Interface changes in a minibinder for a transposase helix-turn-helix protein

The target is a Burkholderiales transposase IS204/IS1001/IS1096/IS1165 helix-turn-helix domain-containing protein: MRHRTASSGVCPSCQHQGLLQRHAIRPCWWRDVPQDGRPQVRRGHIVRWRCPACQQTHSCVPEWALPGKRLTRALDSWVREALRTGQSARAVARGCGVDEKTVRTWGNTS

The starting binder has 91 residues: MLSKEKVEEIVKIAVKLYKEDFGERFLTYEEKLQGMAESADELVKNYGYPKEDVREAARAAKENPSLFEDSATSELFVEVVLNGKYLKYLQ

Computed backbone of the complex, before any changes:
């Protein structure tokens, strides 16, 4: 996968508009939709950008991942649908590889 | 000997990196330690902090946890740095 050395956008910290500098690229994993009832992960990279105005760094995740949650967007949708259709929190947790308590409060996740 | 401001800066960056990358709700405790260790190592690798500054910041944070809004997350930083868990650069 190719990573850009610079990106344009708005700094989340100071609202500076302009070119952000690539600061770091690190490999990462995200929980993904279960396969055959077993937990899965999808691998990718987090790219960190540095704002030249305030020097703060900010992380970008792949388009298919939820920021700050170590989940794919597909897994989030899968869990919400499973719960909506009446699957138990215990069964969903087993498939996802997370605690049952986490599943029971899934709708409160921001 | 680090100032309070420098200790806060180091710990805040580690906590920020951890929260942006990991989302603690969906991790086991061991995965949380591994994630925080990666963030602490990044302070040296990518942010250029001397290893001893990071260790001193962890010692200061242990002694005065009220400096930090998120004590649970800063405790992970203290645990990995002072006990050497999962570290690659801060050994």
């Amino acid at each position: 996968m190719r990573h850009r050395t610079a990106s344009s956008g708005v700094c989340p910290s100071c609202q500076h508009q302009g070119l952000l500098q690539r600061h770091a690229i690190r490999p990462c994993w995200w929980r993904d939709v279960p396969q055959d009832g077993r937990p899965q992960v999808r691998r990718g990279h987090i790219v960190r950008w540095r704002c030249p105005a305030c020097q703060q760094t900010h992380s970008c995740v792949p388009e298919w991942a939820l920021p700050g949650k170590r989940l794919t967007r597909a897994l989030d949708s899968w869990v919400r649908e499973a719960l909506r259709t009446g699957q138990s929190a215990r069964a969903v947790a087993r498939g996802c590889g997370v605690d049952e308590k986490t599943v029971r409060t899934w709708g409160n996740t921001s | 000997m680090l100032s309070k401001e420098k200790v806060e800066e180091i710990v805040k960056i580690a906590v920020k990196l951890y929260k942006e990358d990991f989302g603690e709700r969906f991790l086991t405790y061991e995965e949380k330690l591994q994630g925080m260790a990666e963030s602490a190592d990044e302070l040296v690798k990518n942010y250029g902090y001397p290893k001893e500054d990071v260790r001193e910041a962890a010692r200061a944070a242990k002694e005065n946890p009220s400096l930090f809004e998120d004590s649970a997350t800063s405790e992970l930083f203290v645990e990995v740095v002072l006990n050497g868990k999962y570290l690659k650069y801060l050994q």

The site is rich in basic residues. The target's strands present Arg26, Arg31 and Arg48 along with His23, Trp29, Thr57 and Ser59, a loop supplies Lys69 and Arg70, and a helix adds Thr102 and Thr105. The binder meets this surface with its first two helices and the loop between them.

Every structure and outcome here comes from computation, and none from measurement. Each candidate is built on the best design so far, the incumbent, and its changes carry forward only if it takes that place.

1. Our calculations indicate that E38R disfavors complex formation. Glu38, in the binder's second helix, forms a salt bridge with target Arg26, whereas the arginine variant has no reliable placement. Reversing the charge probably turns attraction into repulsion.

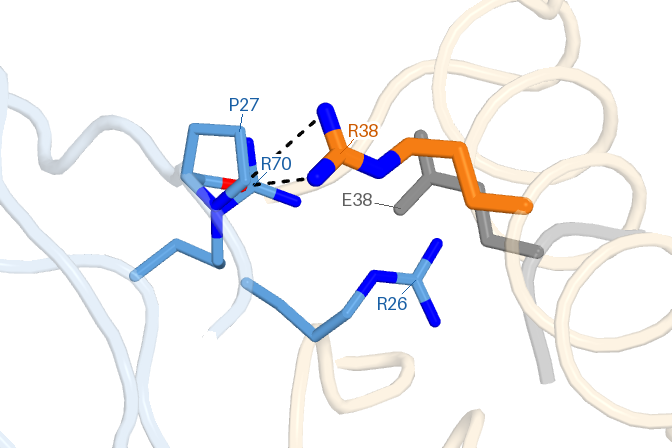
E38R near target Arg26, Pro27 and Arg70, with the old side chain gray, the new one orange and target residues blue. The close-ups each come from a single predicted structure, whose polar contacts are dashed; the text goes by what most predictions agree on, which may be fewer bonds.

2. For F22N, predicted binding is much higher. In the binder's loop, Phe22 rests against target Arg70, while Asn22 hydrogen-bonds to it. Binder Glu38 also gains a salt bridge to Arg70, so the smaller, polar side chain may help that arginine reach a charged partner. This candidate becomes the incumbent.

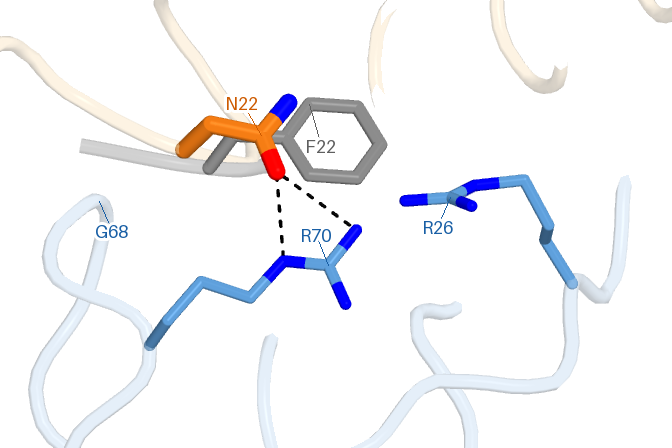
F22N with target Arg26, Gly68 and Arg70.

3. Note on G23P, R25Y and F26G: predicted binding goes up. In the binder's loop, Pro23 trades a backbone hydrogen bond with target Gly68 for packing against Lys69 and Arg70. Tyr25 lies against target Lys101 and Thr105, giving up the arginine's hydrogen bonds. Gly26 sheds the ring's contacts, and its backbone bonds to target Thr102 as well as Arg31. This comparison cannot divide the credit, and all three changes enter the incumbent.

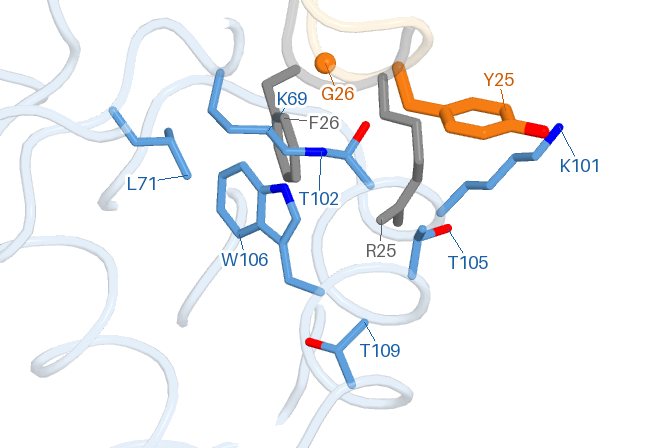
F26G and R25Y among target residues including Leu71, Lys101, Thr102 and Thr105.

4. Our calculations indicate that E42W strongly disfavors complex formation. Glu42, in the binder's second helix, pairs with target Arg26 and Arg48. With tryptophan, no dependable bound arrangement emerges, plausibly because a bulky neutral ring cannot replace those salt bridges.

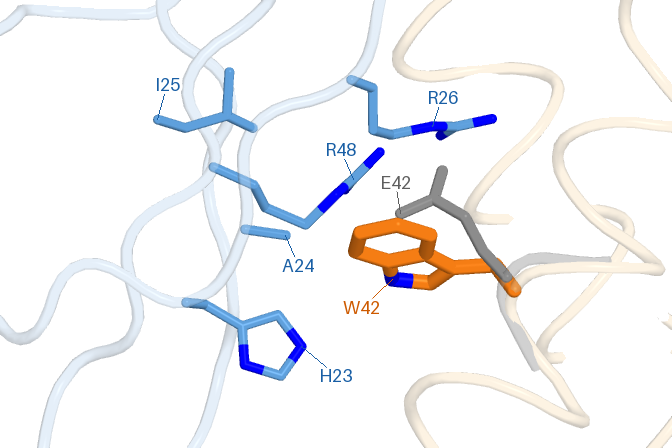
E42W beside target His23, Arg26 and Arg48.

5. For P23G, modelled binding is lower. Binder Gly23 recovers its backbone hydrogen bond to target Gly68 but loses the proline's packing against Lys69 and Arg70. This reversal shows that proline contributes in its own right, perhaps through that packing or by stiffening the loop.

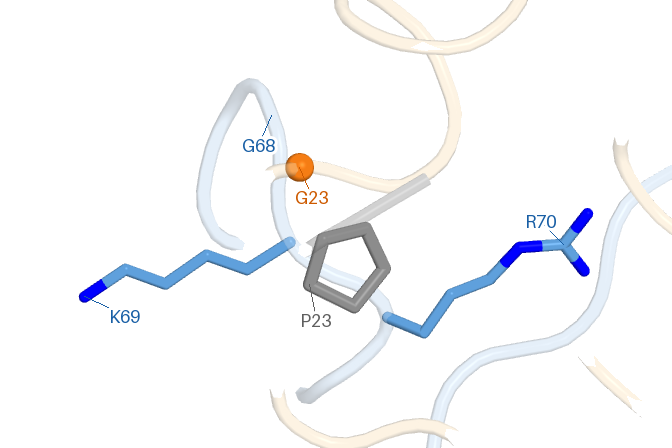
P23G along target Gly68, Lys69 and Arg70.

6. Note on G26F: predicted binding drops sharply. The restored ring touches target Lys69, Leu71, Thr102, Trp106 and Thr109, but the binder's backbone hydrogen bond to target Thr102 disappears. Glycine may allow a close backbone approach that is worth more than the added packing.

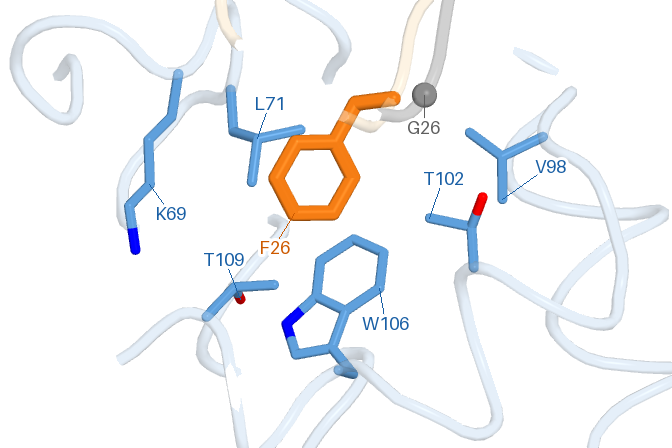
G26F among target residues including Leu71, Thr102 and Trp106.

7. The calculations indicate that E42D disfavors complex formation. Binder Asp42 keeps the salt bridge to target Arg48 but loses the one to Arg26. Since the charge is unchanged, glutamate's extra reach seems to matter.

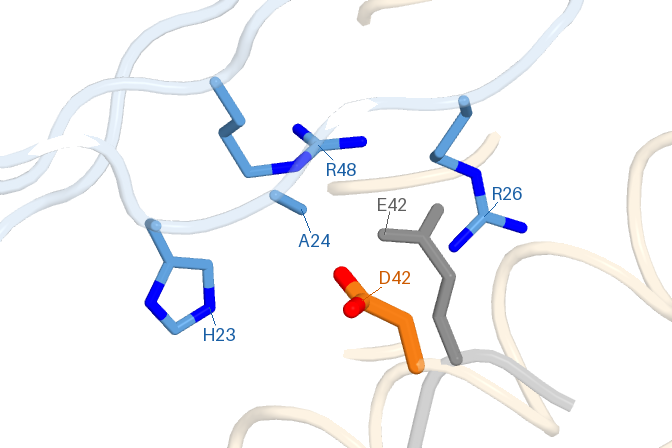
E42D with target His23, Ala24, Arg26 and Arg48.

8. For G26H, predicted binding is much lower. Binder His26 adds hydrogen bonds to target Arg31 and the Lys69 backbone and nestles against Arg70, Leu71 and Val98. Like phenylalanine, it forfeits the backbone bond to target Thr102, suggesting that a polar ring suits this spot no better than a nonpolar one.

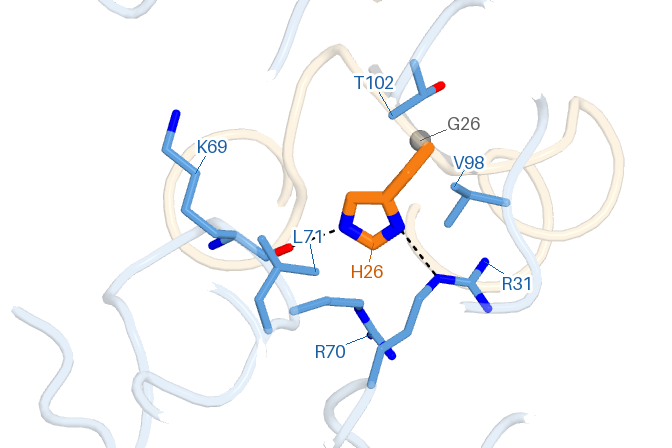
G26H among target residues including Arg31, Lys69 and Thr102.

9. Note on L17N, P23G and Y47F: predicted binding stays about level. Asn17, in the binder's first helix, adds a hydrogen bond to target Arg48. Phe47, in the second, loses tyrosine's hydrogen bond to target Thr57 but still touches it, and Gly23 again gives up the proline's packing. Because P23G alone is unfavorable, the other changes together appear to offset it. The incumbent stays.

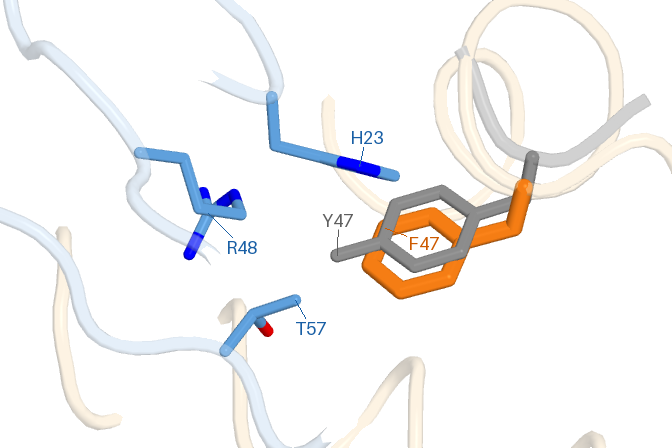
Y47F beside target His23, Arg48 and Thr57.

10. Our calculations indicate that D21E, N22Y and A61L together strongly disfavor complex formation. In the incumbent, Asp21 pairs with target Arg26 and Arg48, Asn22 bonds to target Arg70, and Ala61 in the third helix has no consistent partner. The candidate cannot be placed with confidence. Crowding near the arginines is plausible, but no single change can be blamed.

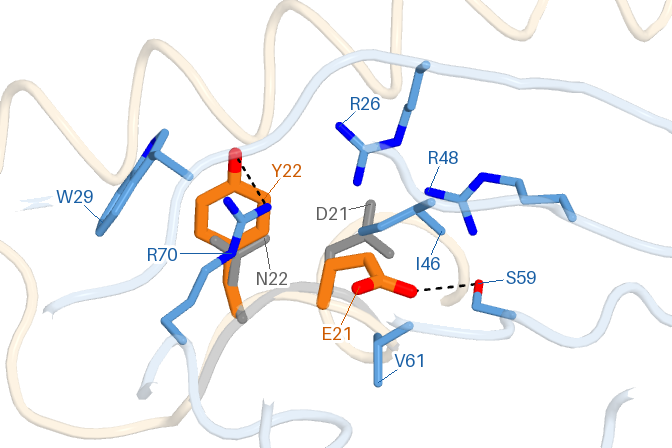
D21E and N22Y near target residues including Arg26, Arg48 and Arg70.

11. For E38Y, computed binding is far lower. Binder Tyr38 leans on target Arg26 and Pro27, but the glutamate's salt bridges to Arg26 and Arg70 are gone. Taken with E38R, this suggests that the position needs negative charge.

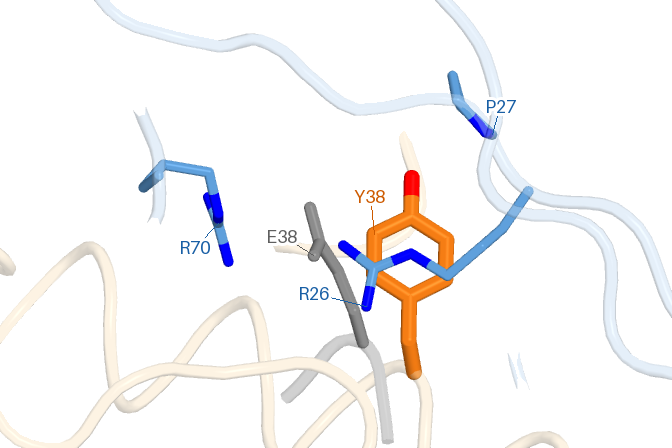
E38Y with target Arg26, Pro27 and Arg70.

12. Note on Y25G, Q34E and N46D: predicted binding falls steeply. Binder Gly25 loses the ring's contact with target Lys101 and Thr105. In the binder's second helix, position 34 has no lasting target contact before or after, and position 46 still touches target Ala24. The missing tyrosine is a likely cause, though it is not isolated.

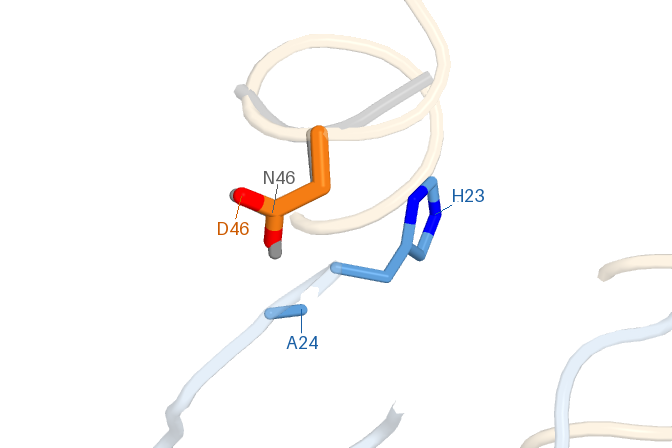
N46D beside target His23 and Ala24.

13. Our calculations indicate that N46D alone is roughly neutral toward complex formation. Binder Asp46 meets target Ala24 as asparagine does. This points to Y25G, Q34E or the combination of changes as the source of the previous loss. The incumbent stays.

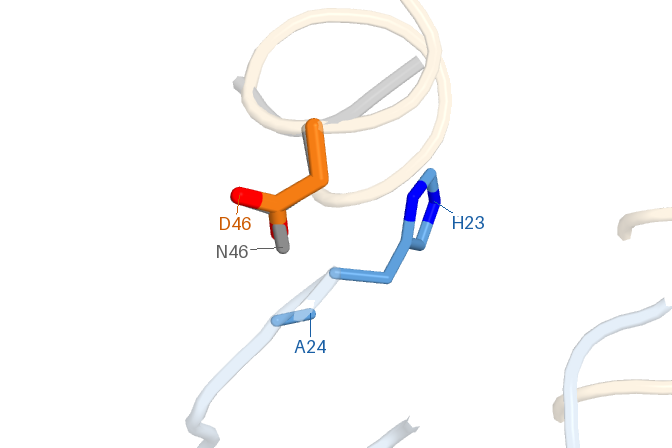
N46D shown with target His23 and Ala24.

14. For N22E, predicted binding is lower. Binder Glu22 replaces a hydrogen bond to target Arg70 with salt bridges to Arg26 and Arg70, while binder Glu38 loses its bridges to the same residues. The acids appear to compete, whereas neutral asparagine can share Arg70.

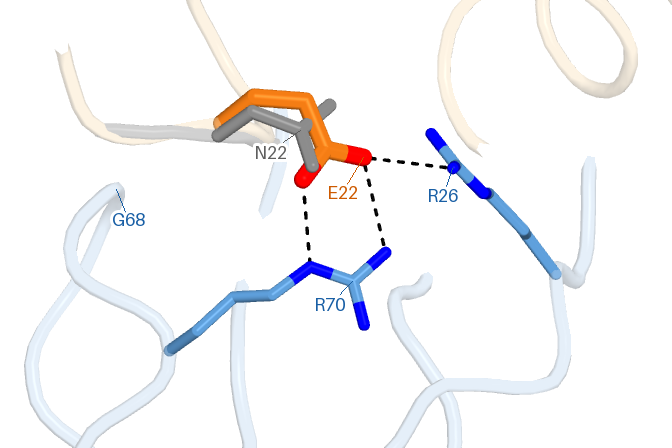
N22E near target Arg26, Gly68 and Arg70.

15. Note on N46W: modelled binding stays essentially put. Binder Trp46 keeps the contact with target Ala24 and extends to His23. There seems to be room for a large ring but little reward, and the incumbent keeps Asn46.

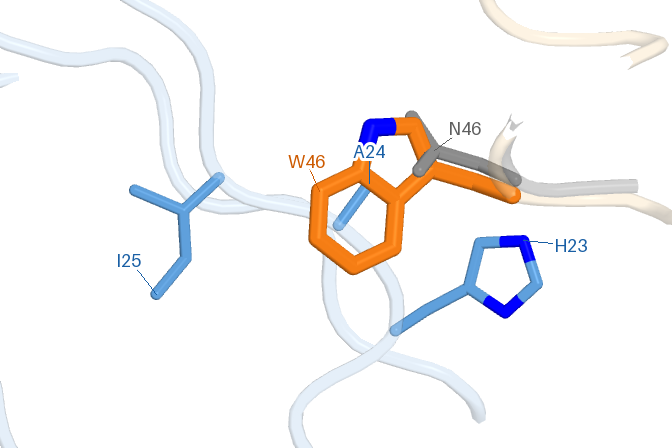
N46W along target His23, Ala24 and Ile25.

16. The calculations indicate that E20H, G26D and E38M together strongly disfavor complex formation. The binder loses Glu20, which engages target Arg48 and Ser59, and Glu38, which pairs with target Arg26 and Arg70. Its loop also gains a side chain at position 26. No trustworthy bound structure results, and any of these changes could contribute.

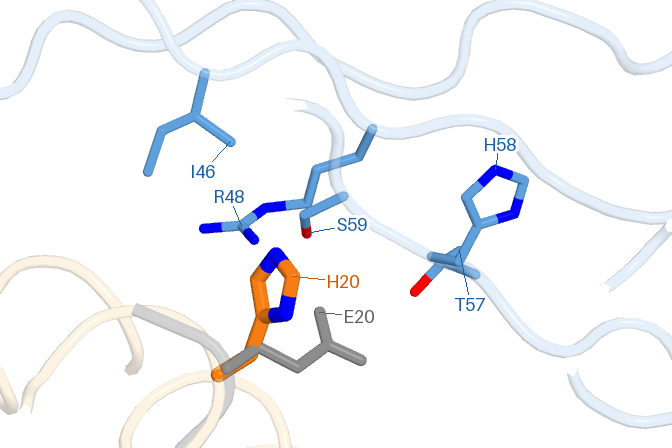
E20H, with the variant laid onto the earlier design's pose, near target Arg48, His58 and Ser59.

17. For N46L, predicted binding is much lower. Binder Leu46 leaves target Ala24 for Arg22, His23 and Arg48, while binder Lys16 and Tyr47 lose hydrogen bonds to target Thr57, suggesting a shifted interface. The contacts do not explain why leucine does this when aspartate and tryptophan are tolerated.

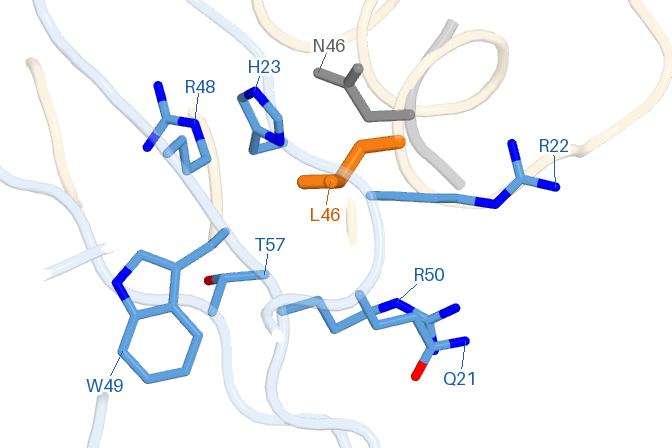
N46L, with the old binder laid onto the new pose, near target Arg22, His23, Arg48 and Thr57.

18. Note on Y25G, G26I and E42S: predicted binding goes far down. The changes remove the binder's ring beside target Lys101 and Thr105, put a branched side chain where its backbone meets target Arg31 and Thr102, and delete an acid bridging target Arg26 and Arg48. The modelled complex is too uncertain to separate their effects.

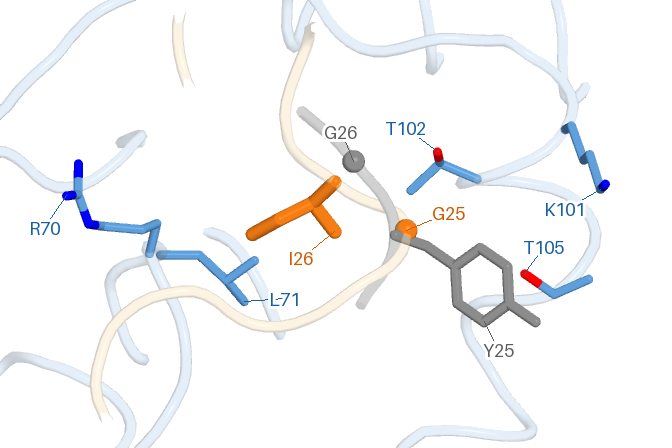
G26I and Y25G near target Leu71, Lys101, Thr102 and Thr105.

19. Our calculations indicate that L17N favors complex formation. Binder Leu17 only rests against target Arg48, whereas Asn17 keeps that contact and adds a hydrogen bond. Binder Glu20 and Asp21 gain hydrogen bonds to target Ser59, although binder Lys16 loses its bond to the target Thr57 side chain. An amide probably suits this charged patch better than a hydrocarbon, consistent with candidate 9. This candidate becomes the incumbent.

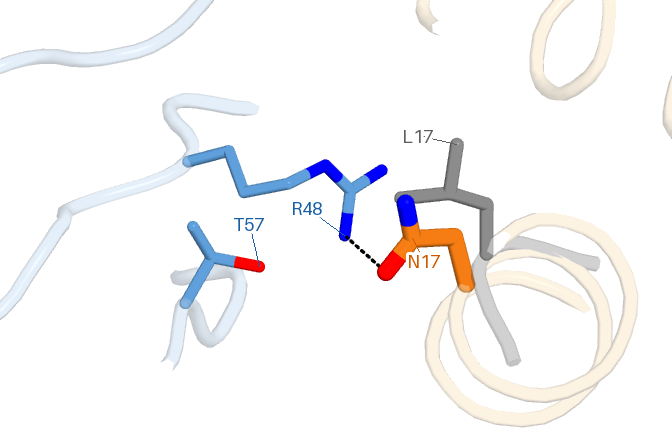
L17N beside target Arg48 and Thr57.

The best design overall is candidate 19, which carries L17N, F22N, G23P, R25Y and F26G. It ranks far above the start, and its interface is predicted with confidence.

Its sequence is: MLSKEKVEEIVKIAVKNYKEDNPEYGLTYEEKLQGMAESADELVKNYGYPKEDVREAARAAKENPSLFEDSATSELFVEVVLNGKYLKYLQ

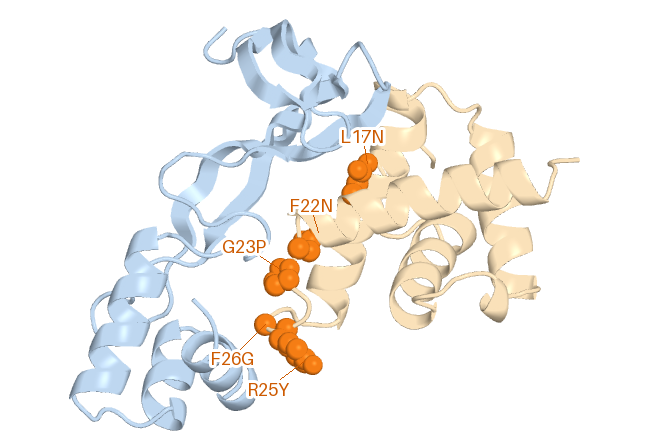
The whole final complex, with the target pale blue, the binder pale orange and side chains that differ from the start as orange spheres.

The predictions favor a binder that meets this target's arginines with well-placed acids. Binder Asp21 and Glu42 pair with target Arg26 and Arg48, Glu20 with target Arg48, Glu38 with target Arg26 and Arg70, and Glu31 with target Arg31. The evidence is most direct at binder positions 38 and 42, where glutamate outranks every replacement tried, including the shorter aspartate at 42. Beside these acids, small neutral hydrogen-bonding side chains are favored, with asparagine at 17 and 22.

In the binder's loop, the predictions favor proline at 23 and glycine at 26. Binder Tyr25 lies on the target helix, Leu27 on target Trp29, and Tyr47 on target His23 and Thr57, though none of these is tested alone. The changes to avoid in the binder are loss of negative charge at 38 or 42, a competing acid or an aromatic ring at 22, bulk at 26, and leucine at the otherwise tolerant position 46.